# Recognition of a MarR family regulator by a three-helix minibinder

A protein surface that mixes small nonpolar side chains with long charged ones poses a problem of both shape and electrostatics. A partner has to cover the hydrocarbon closely while leaving each nearby charge either solvated or paired. The helical site considered here, on a MarR family winged helix-turn-helix transcriptional regulator from Nocardiaceae, is of this kind, with alanine, proline and leucine set among arginines and glutamates.

Target sequence: MRAWRGFIDGSQRLMGVLNRELQSAHDMSLAEYRILVMLSESPDGSVRMSDLADGVLSSRSRLTHQIRRMESEGMVERSQCVEDGRGVLAVLTNEGRRRLAEAAPTHLSGVRKYLIDLLSNQEMKAVADVFDKVDAAIGDRAIG

Starting binder, 64 residues: DRVRRLFRAFREAFADVPPSPEFAEHVIRLLEAIAGDDPRFRRLAERIKRFLDELDRRARERRR

Here is the predicted structure of the unmutated complex.
Amino acid sequence: MRAWRGFIDGSQRLMGVLNRELQSAHDMSLAEYRILVMLSESPDGSVRMSDLADGVLSSRSRLTHQIRRMESEGMVERSQCVEDGRGVLAVLTNEGRRRLAEAAPTHLSGVRKYLIDLLSNQEMKAVADVFDKVDAAIGDRAIG
Amino acid sequence: DRVRRLFRAFREAFADVPPSPEFAEHVIRLLEAIAGDDPRFRRLAERIKRFLDELDRRARERRR
Repeated sequence: MRAWRGFIDGSQRLMGVLNRELQSAHDMSLAEYRILVMLSESPDGSVRMSDLADGVLSSRSRLTHQIRRMESEGMVERSQCVEDGRGVLAVLTNEGRRRLAEAAPTHLSGVRKYLIDLLSNQEMKAVADVFDKVDAAIGDRAIG
Repeated sequence: DRVRRLFRAFREAFADVPPSPEFAEHVIRLLEAIAGDDPRFRRLAERIKRFLDELDRRARERRR
């Protein structure tokens, strides 16, 4: 049970501190940061809302609310999906790109300080192996 | 000027402990994704890559 309690409590504390540091330094939530990263990884800076929700592990309704806030801040835009004409794309703006670049050093430093630099190579491999198994067991289940 | 502040922020994030090669690769891929077609961010990514490569080189030399 120690491993389970460590994972549950530790992961929540880790996400909390990463979120607080981004909020404090950049007026940005961890959720917003993850959305910006995912958009930046797309070749044209755009991702279907359904794919984005799956990728950031959020419901469609929660993502839509989050994207509206990010639009009001100028970081993303929404547009109609060109490929099928029925979907909605979230599109990274130049301002979103600049905000992500400004926040990245803070987030990367936190990930190193609070997790990555604390682990041996064997521990890093073990973490990856554990979550490969967890992901395989869960499969492609809808989150909301 | 904004690019200079970004470069300093990245240097400070890595100044105390060199990142692993795997983490450094993650950082470079992120910067390239952020840059897209913007030449200023592309130059930033190149400068940070050189900085990370130099940190790795110095770390290997100290182990000799």

At the outset, the binder's first helix lies against target Ala101, Glu102 and Pro105, and the loop after it meets target Arg112. The second helix reaches from target Leu108 and Ile116 to Val37, Ser40 and Arg97, while the third touches target Arg98 and Ala101. All structures, and every verdict that binding rises, falls or holds steady, come from computation rather than measurement. Each mutant is made from the running best and compared with it.

1. With F23Q, the mutant is predicted to bind far more weakly than the starting design. Binder Phe23, in the second helix, rests against target Leu108, Arg112 and Ile116, whereas the glutamine mutant cannot be placed reliably on the target. A polar amide is probably a poor substitute for a ring that covers two aliphatic side chains and the stem of an arginine.

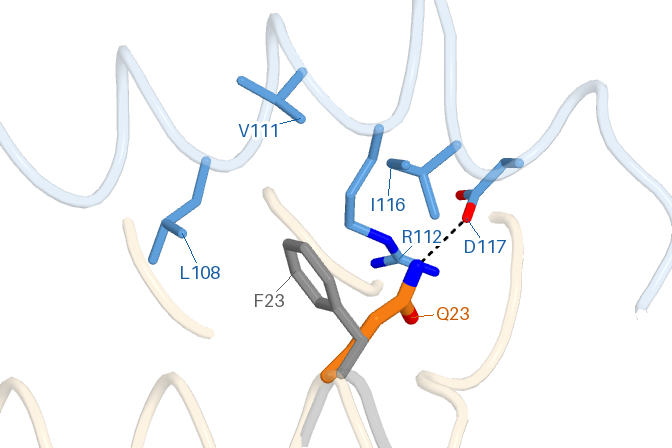
The F23Q edit, with the old side chain in gray, the new one in orange, and target Leu108, Val111, Arg112, Ile116 and Asp117 in blue. Throughout, dashed lines are the polar contacts of just the one model drawn; only those that persist from model to model count as bonds in the text.

2. The mutant combining A9V, V17W, F23W and F41E is far inferior by the score. In the starting binder, Ala9 touches target Pro105, Val17 has a backbone hydrogen bond to target Arg112, Phe23 covers the patch around target Leu108, and Phe41 meets target Arg98 and Ala101. No dependable binding geometry remains. Three enlarged side chains and a new charge offer several possible causes, which cannot be separated here.

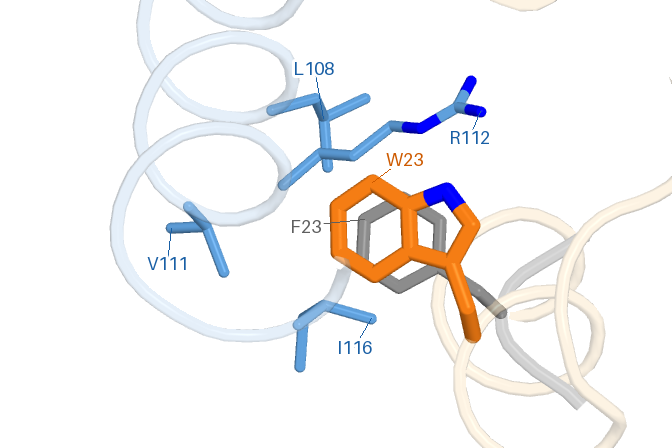
The F23W edit beside target Leu108, Val111, Arg112 and Ile116.

3. R2D, A9W, F10G and A35Q together give much weaker predicted binding. Beforehand, binder Arg2 lies near target Arg98, binder Ala9 and Phe10 sit against target Pro105, and binder Ala35 grazes target Arg97. The mutant's position is too uncertain to assign contacts. Reversing the small and large side chains over the proline could spoil the fit, and glycine may loosen the first helix, but neither effect is isolated.

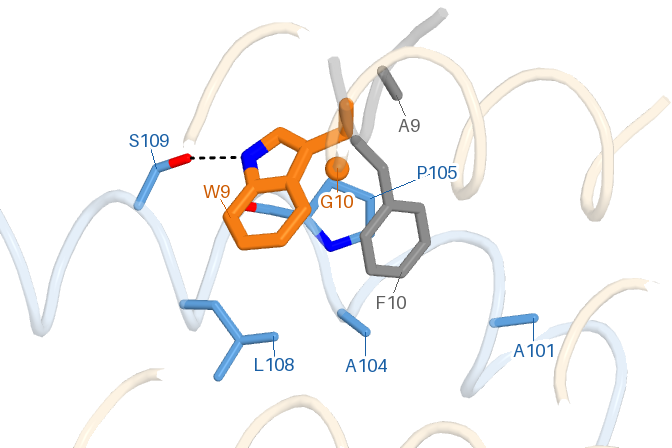
The A9W and F10G edits with target Ala101, Ala104, Pro105, Leu108 and Ser109.

4. F10L, P19A, L30Y and G36S yield a mutant that is greatly inferior by the score, so the starting design remains the running best. Its Phe10 and Leu30 contact target Pro105 and Val37 respectively, while its loop residues Pro19 and Gly36 only brush target Arg112 and Arg97. The mutant has no convincing docked arrangement. Reshaping two nonpolar contacts at once is a plausible cause, although the loop edits may also contribute.

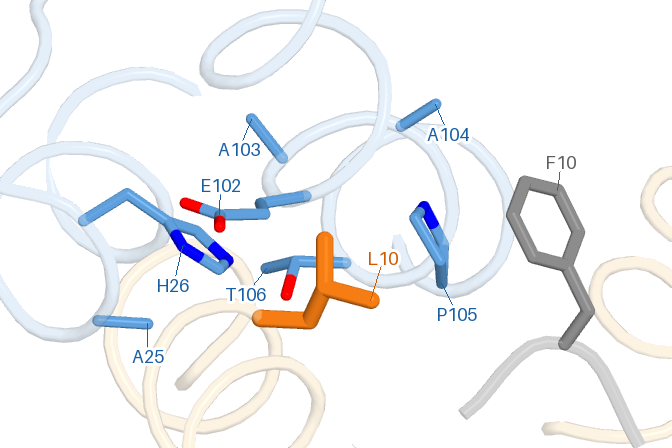
The F10L edit, with the mutant laid onto the earlier design's pose, near target residues including Ala104 and Pro105.

5. The R2L mutant is predicted to bind more tightly and becomes the running best. Binder Arg2, at the start of the first helix, holds a positive charge close to target Arg98; leucine instead lies against that side chain. Binder Arg5 gains a salt bridge with target Glu102, and binder Ala13 trades a backbone hydrogen bond to target Arg112 for contact with target Pro105. Relief of repulsion probably lets the helix settle more favorably.

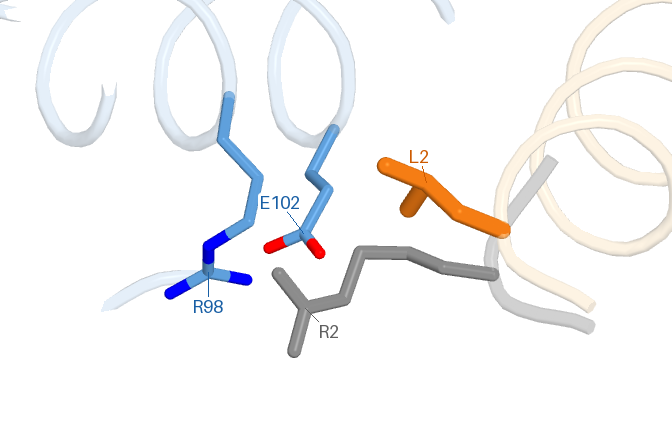
The R2L edit with target Arg98 and Glu102.

6. A33V makes the design far inferior by the score. Binder Ala33, in the second helix, fits against target Ser40 and Glu41 and has a backbone hydrogen bond to target Arg97. Valine keeps the packing but loses the hydrogen bond, while binder Leu30 gains contact with target Leu108. The likely difficulty is limited room for a larger, branched side chain, which also suits a helix less well.

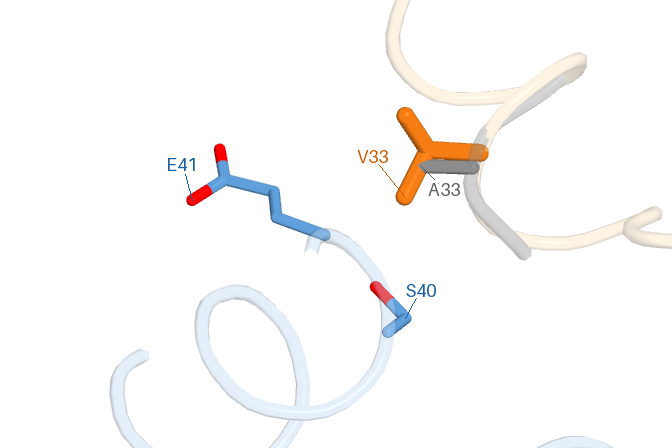
The A33V edit opposite target Ser40 and Glu41.

7. After P19W, predicted binding is much weaker. In the running best, binder Pro19 lies against target Arg112, and tryptophan does the same, so the contacts do not explain the loss. One possibility is that proline's restricted backbone helps to shape the loop between the first two helices.

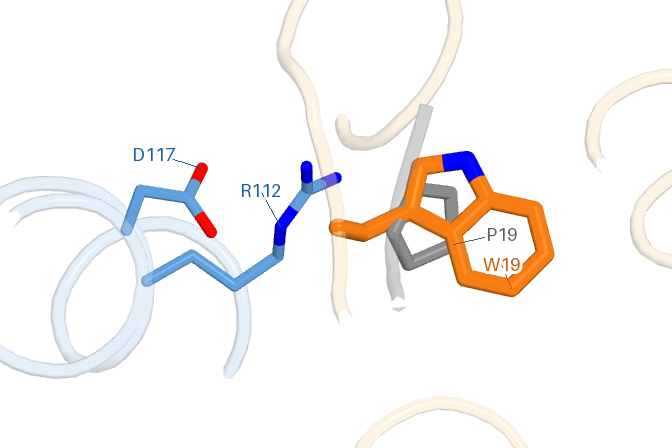
The P19W edit near target Arg112 and Asp117.

8. The F10K mutant is predicted to bind far more weakly. Binder Phe10, in the first helix, covers target Ala104 and Pro105 in the running best; with lysine, no trustworthy complex emerges. These small nonpolar target residues offer an ammonium group nothing in exchange for its lost water, which may explain why a broad, uncharged ring suits them better.

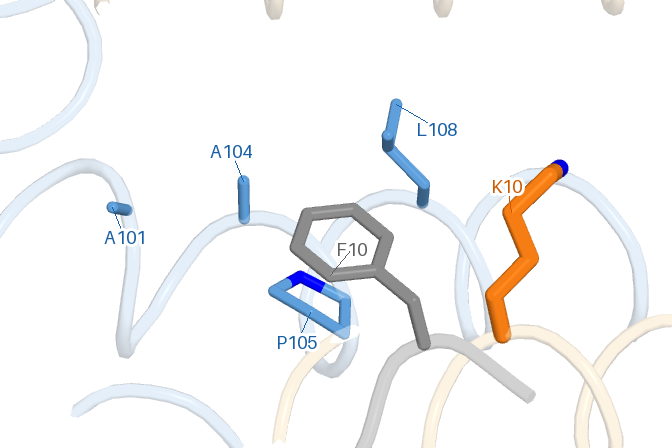
The F10K edit with target Ala101, Ala104, Pro105 and Leu108.

9. F41L gives a mutant that is superior by the score, and it joins R2L in the running best. Binder Phe41, in the third helix, touches target Arg97 and Ala101 before the edit. Leucine retains only the arginine contact, while binder Leu30 now reaches target Leu108. The smaller side chain may let the neighboring helix seat more closely, repaying a contact lost locally.

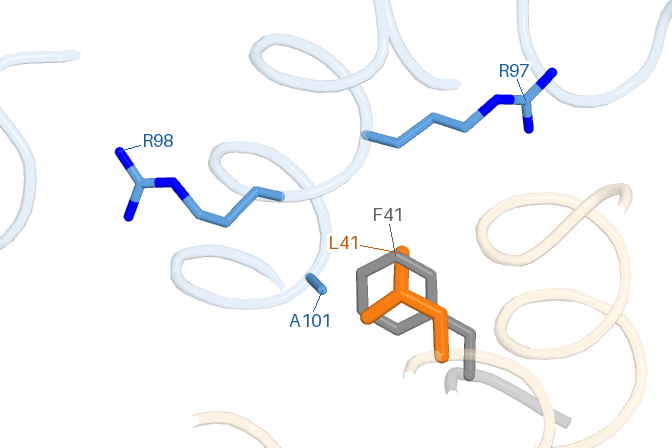
The F41L edit beside target Arg97, Arg98 and Ala101.

10. With V3A, the binder is predicted to bind more weakly. Neither valine nor alanine at this first-helix position makes a persistent contact with the target. Elsewhere, binder Leu2 gains contact with target Glu102, and binder Phe10 loses contact with target Ala104. The effect appears indirect, perhaps a small shift in how the helix lies.

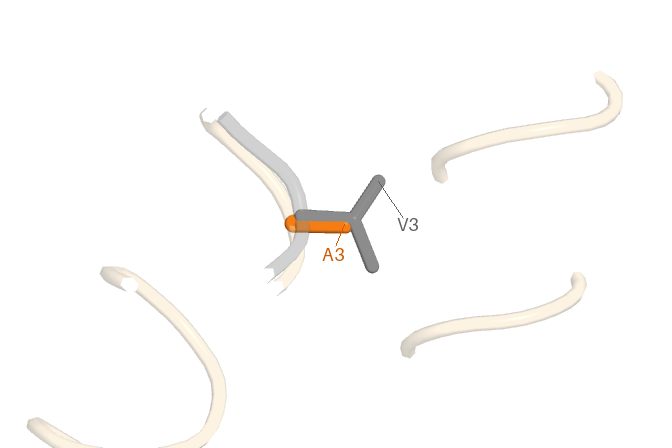
The V3A edit, with no target residue close enough to be drawn.

11. The mutant carrying L2Y, A13S, P18S and A33L is far inferior by the score. Binder Tyr2 adds target Glu102 to the existing Arg98 contact, and binder Ser13 replaces packing on target Pro105 with a hydrogen bond to its backbone. However, binder Ser18 loses the backbone hydrogen bond to target Arg112, and binder Leu33 loses target Ser40 while keeping Glu41 and Arg97. The salt bridge from binder Arg5 also disappears. Any of these losses might outweigh the gains.

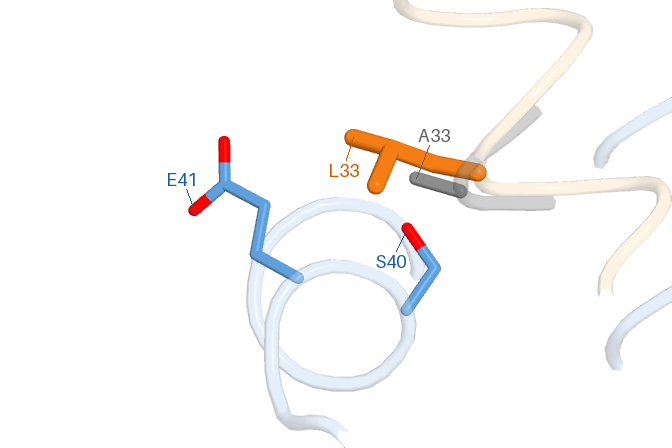
The A33L edit with target Ser40 and Glu41.

12. V17E leaves predicted binding essentially unchanged, and the running best stands. Either residue at this position in the binder's loop has a backbone hydrogen bond to target Arg112, which presumably explains the tolerance. Glutamate comes near the like charge of target Asp117 with no evident net cost.

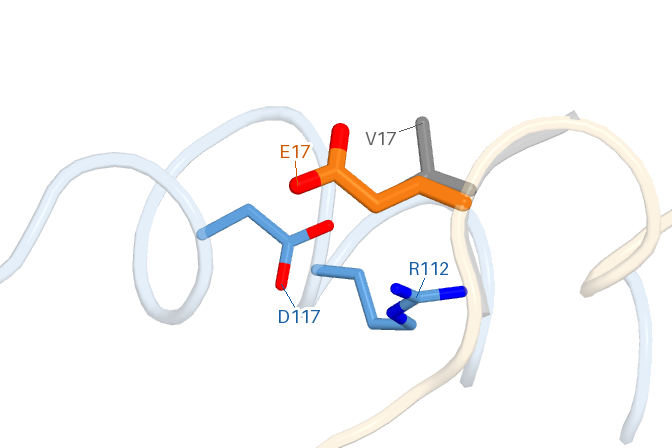
The V17E edit near target Arg112 and Asp117.

13. For A33E, the prediction is weaker binding. Binder Glu33 preserves alanine's contacts with target Ser40 and Glu41, along with the backbone hydrogen bond to target Arg97. It also brings a carboxylate close to that of target Glu41, so repulsion probably adds to the cost of extra bulk.

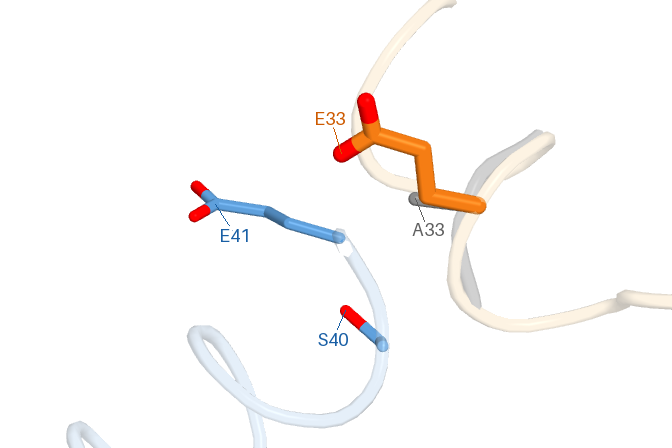
The A33E edit facing target Ser40 and Glu41.

14. L2E, R4E, V17Q and V27T together leave the score about level, and the mutant is not retained. Binder Glu2 keeps the packing against target Arg98 and adds a salt bridge to it, but also approaches the negative charge of target Glu102. Binder position 4 stays out of contact, Gln17 keeps the backbone bond to target Arg112, and binder Thr27 still touches target Leu108. Binder Ala13 regains its backbone bond to target Arg112. The individual effects may be small or may cancel.

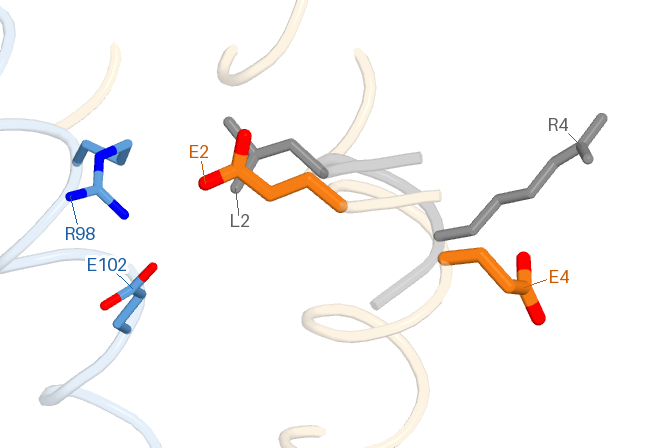
The L2E and R4E edits with target Arg98 and Glu102.

15. The G36Q mutant is inferior by the score. Binder Gly36, in the loop after the second helix, scarcely reaches target Arg97. Glutamine lies against that arginine and hydrogen bonds both to it and to the backbone of target Pro43, but binder Leu30 loses target Leu108. The added polar contacts may be worth less than the nonpolar one lost, or the loop may need glycine's conformational freedom.

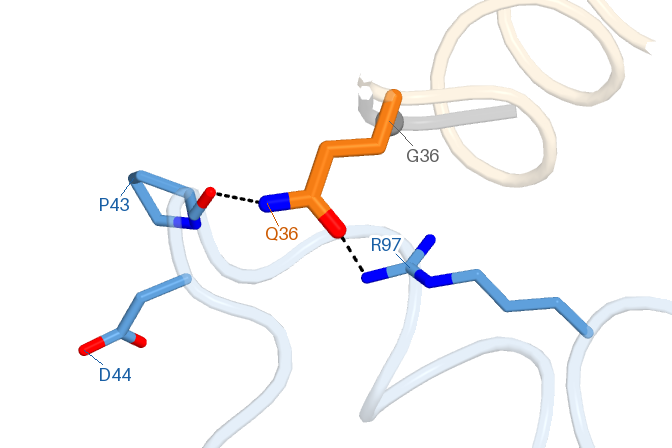
The G36Q edit beside target Pro43, Asp44 and Arg97.

16. With D1S, E12R, V17E and I48V, the mutant is predicted to bind more tightly, and all four edits pass into the running best. Binder positions 1 at the amino terminus, 12 in the first helix and 48 in the third make no lasting target contact before or after. Binder Glu17 preserves the backbone hydrogen bond to target Arg112. The contacts leave the gain unexplained; since V17E alone is neutral in mutant 12, the other edits or the combination are probably responsible.

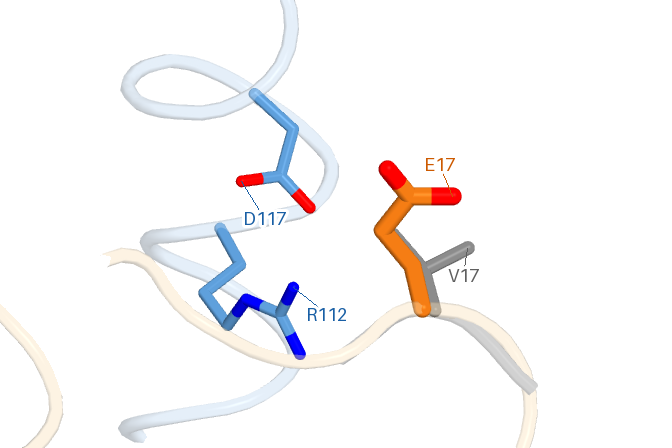
The V17E edit with target Arg112 and Asp117.

17. A33G makes little difference to predicted binding, and alanine is kept. Binder Gly33 gives up the packing against target Ser40 and Glu41 but maintains the backbone hydrogen bond to target Arg97. Set beside the valine and glutamate mutants, this suggests that smallness matters more here than the contacts of the methyl group.

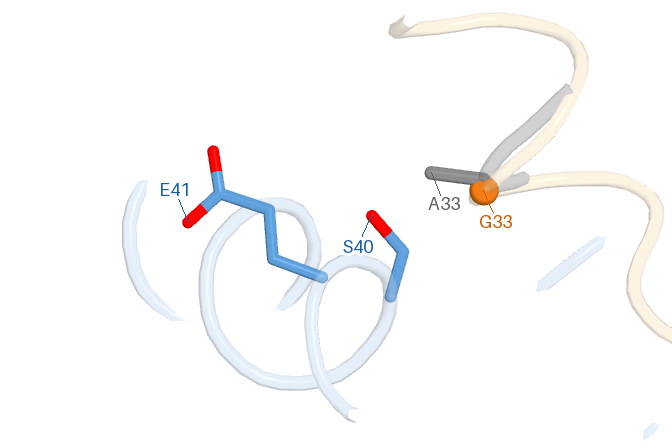
The A33G edit next to target Ser40 and Glu41.

18. The H26Y mutant is on a par with the running best by the score and is not carried forward. Binder His26, in the second helix, only skims target Leu108, whereas tyrosine rests against it. The extra contact may add little because binder Phe23, Val27 and Leu30 already cover that leucine.

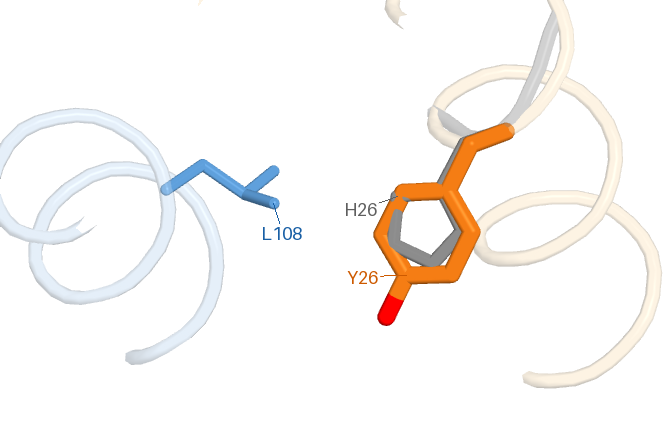
The H26Y edit with target Leu108.

The best design overall is mutant 16, which carries D1S, R2L, E12R, V17E, F41L and I48V. It is predicted to bind far more tightly than the starting design, and its interface is modelled with confidence.

Final sequence: SLVRRLFRAFRRAFADEPPSPEFAEHVIRLLEAIAGDDPRLRRLAERVKRFLDELDRRARERRR

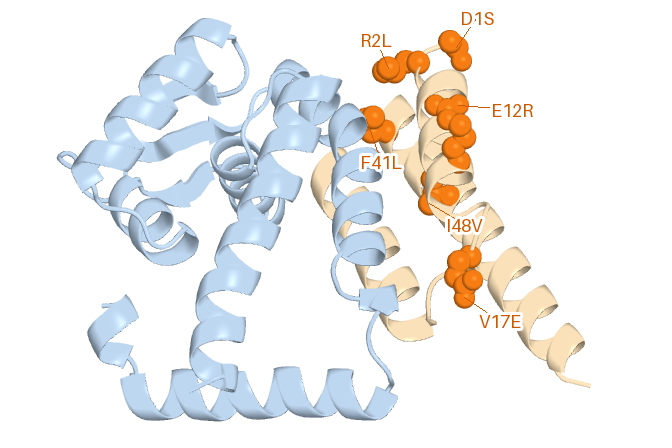
The whole final complex, with the target in pale blue, the binder in pale orange and the side chains that differ from the start as orange spheres.

For this target, the predictions favor a closely fitted nonpolar center. Binder Phe10 covers target Ala104 and Pro105, and binder Phe23 covers target Leu108, Arg112 and Ile116; the single polar replacement tried at each is very costly. Around them, binder Leu6, Ala9, Ala13, Phe14, Val27, Leu30 and Ile34 complete the modelled packing, though none is tested alone. Backbone hydrogen bonds join binder positions 17 and 18 to target Arg112, and binder positions 33 and 34 to target Arg97.

At the binder's margins, the predictions favor leucine over arginine at position 2, beside target Arg98, and leucine over phenylalanine at position 41. They call for alanine or glycine at position 33 and for keeping binder Val3, Pro19 and Gly36, while position 17 tolerates varied side chains. They weigh against charge or polarity in place of the central rings, positive charge at position 2, and bulk or negative charge facing target Ser40 and Glu41. New contacts at the rim are not expected to help if they disturb the packing at the center.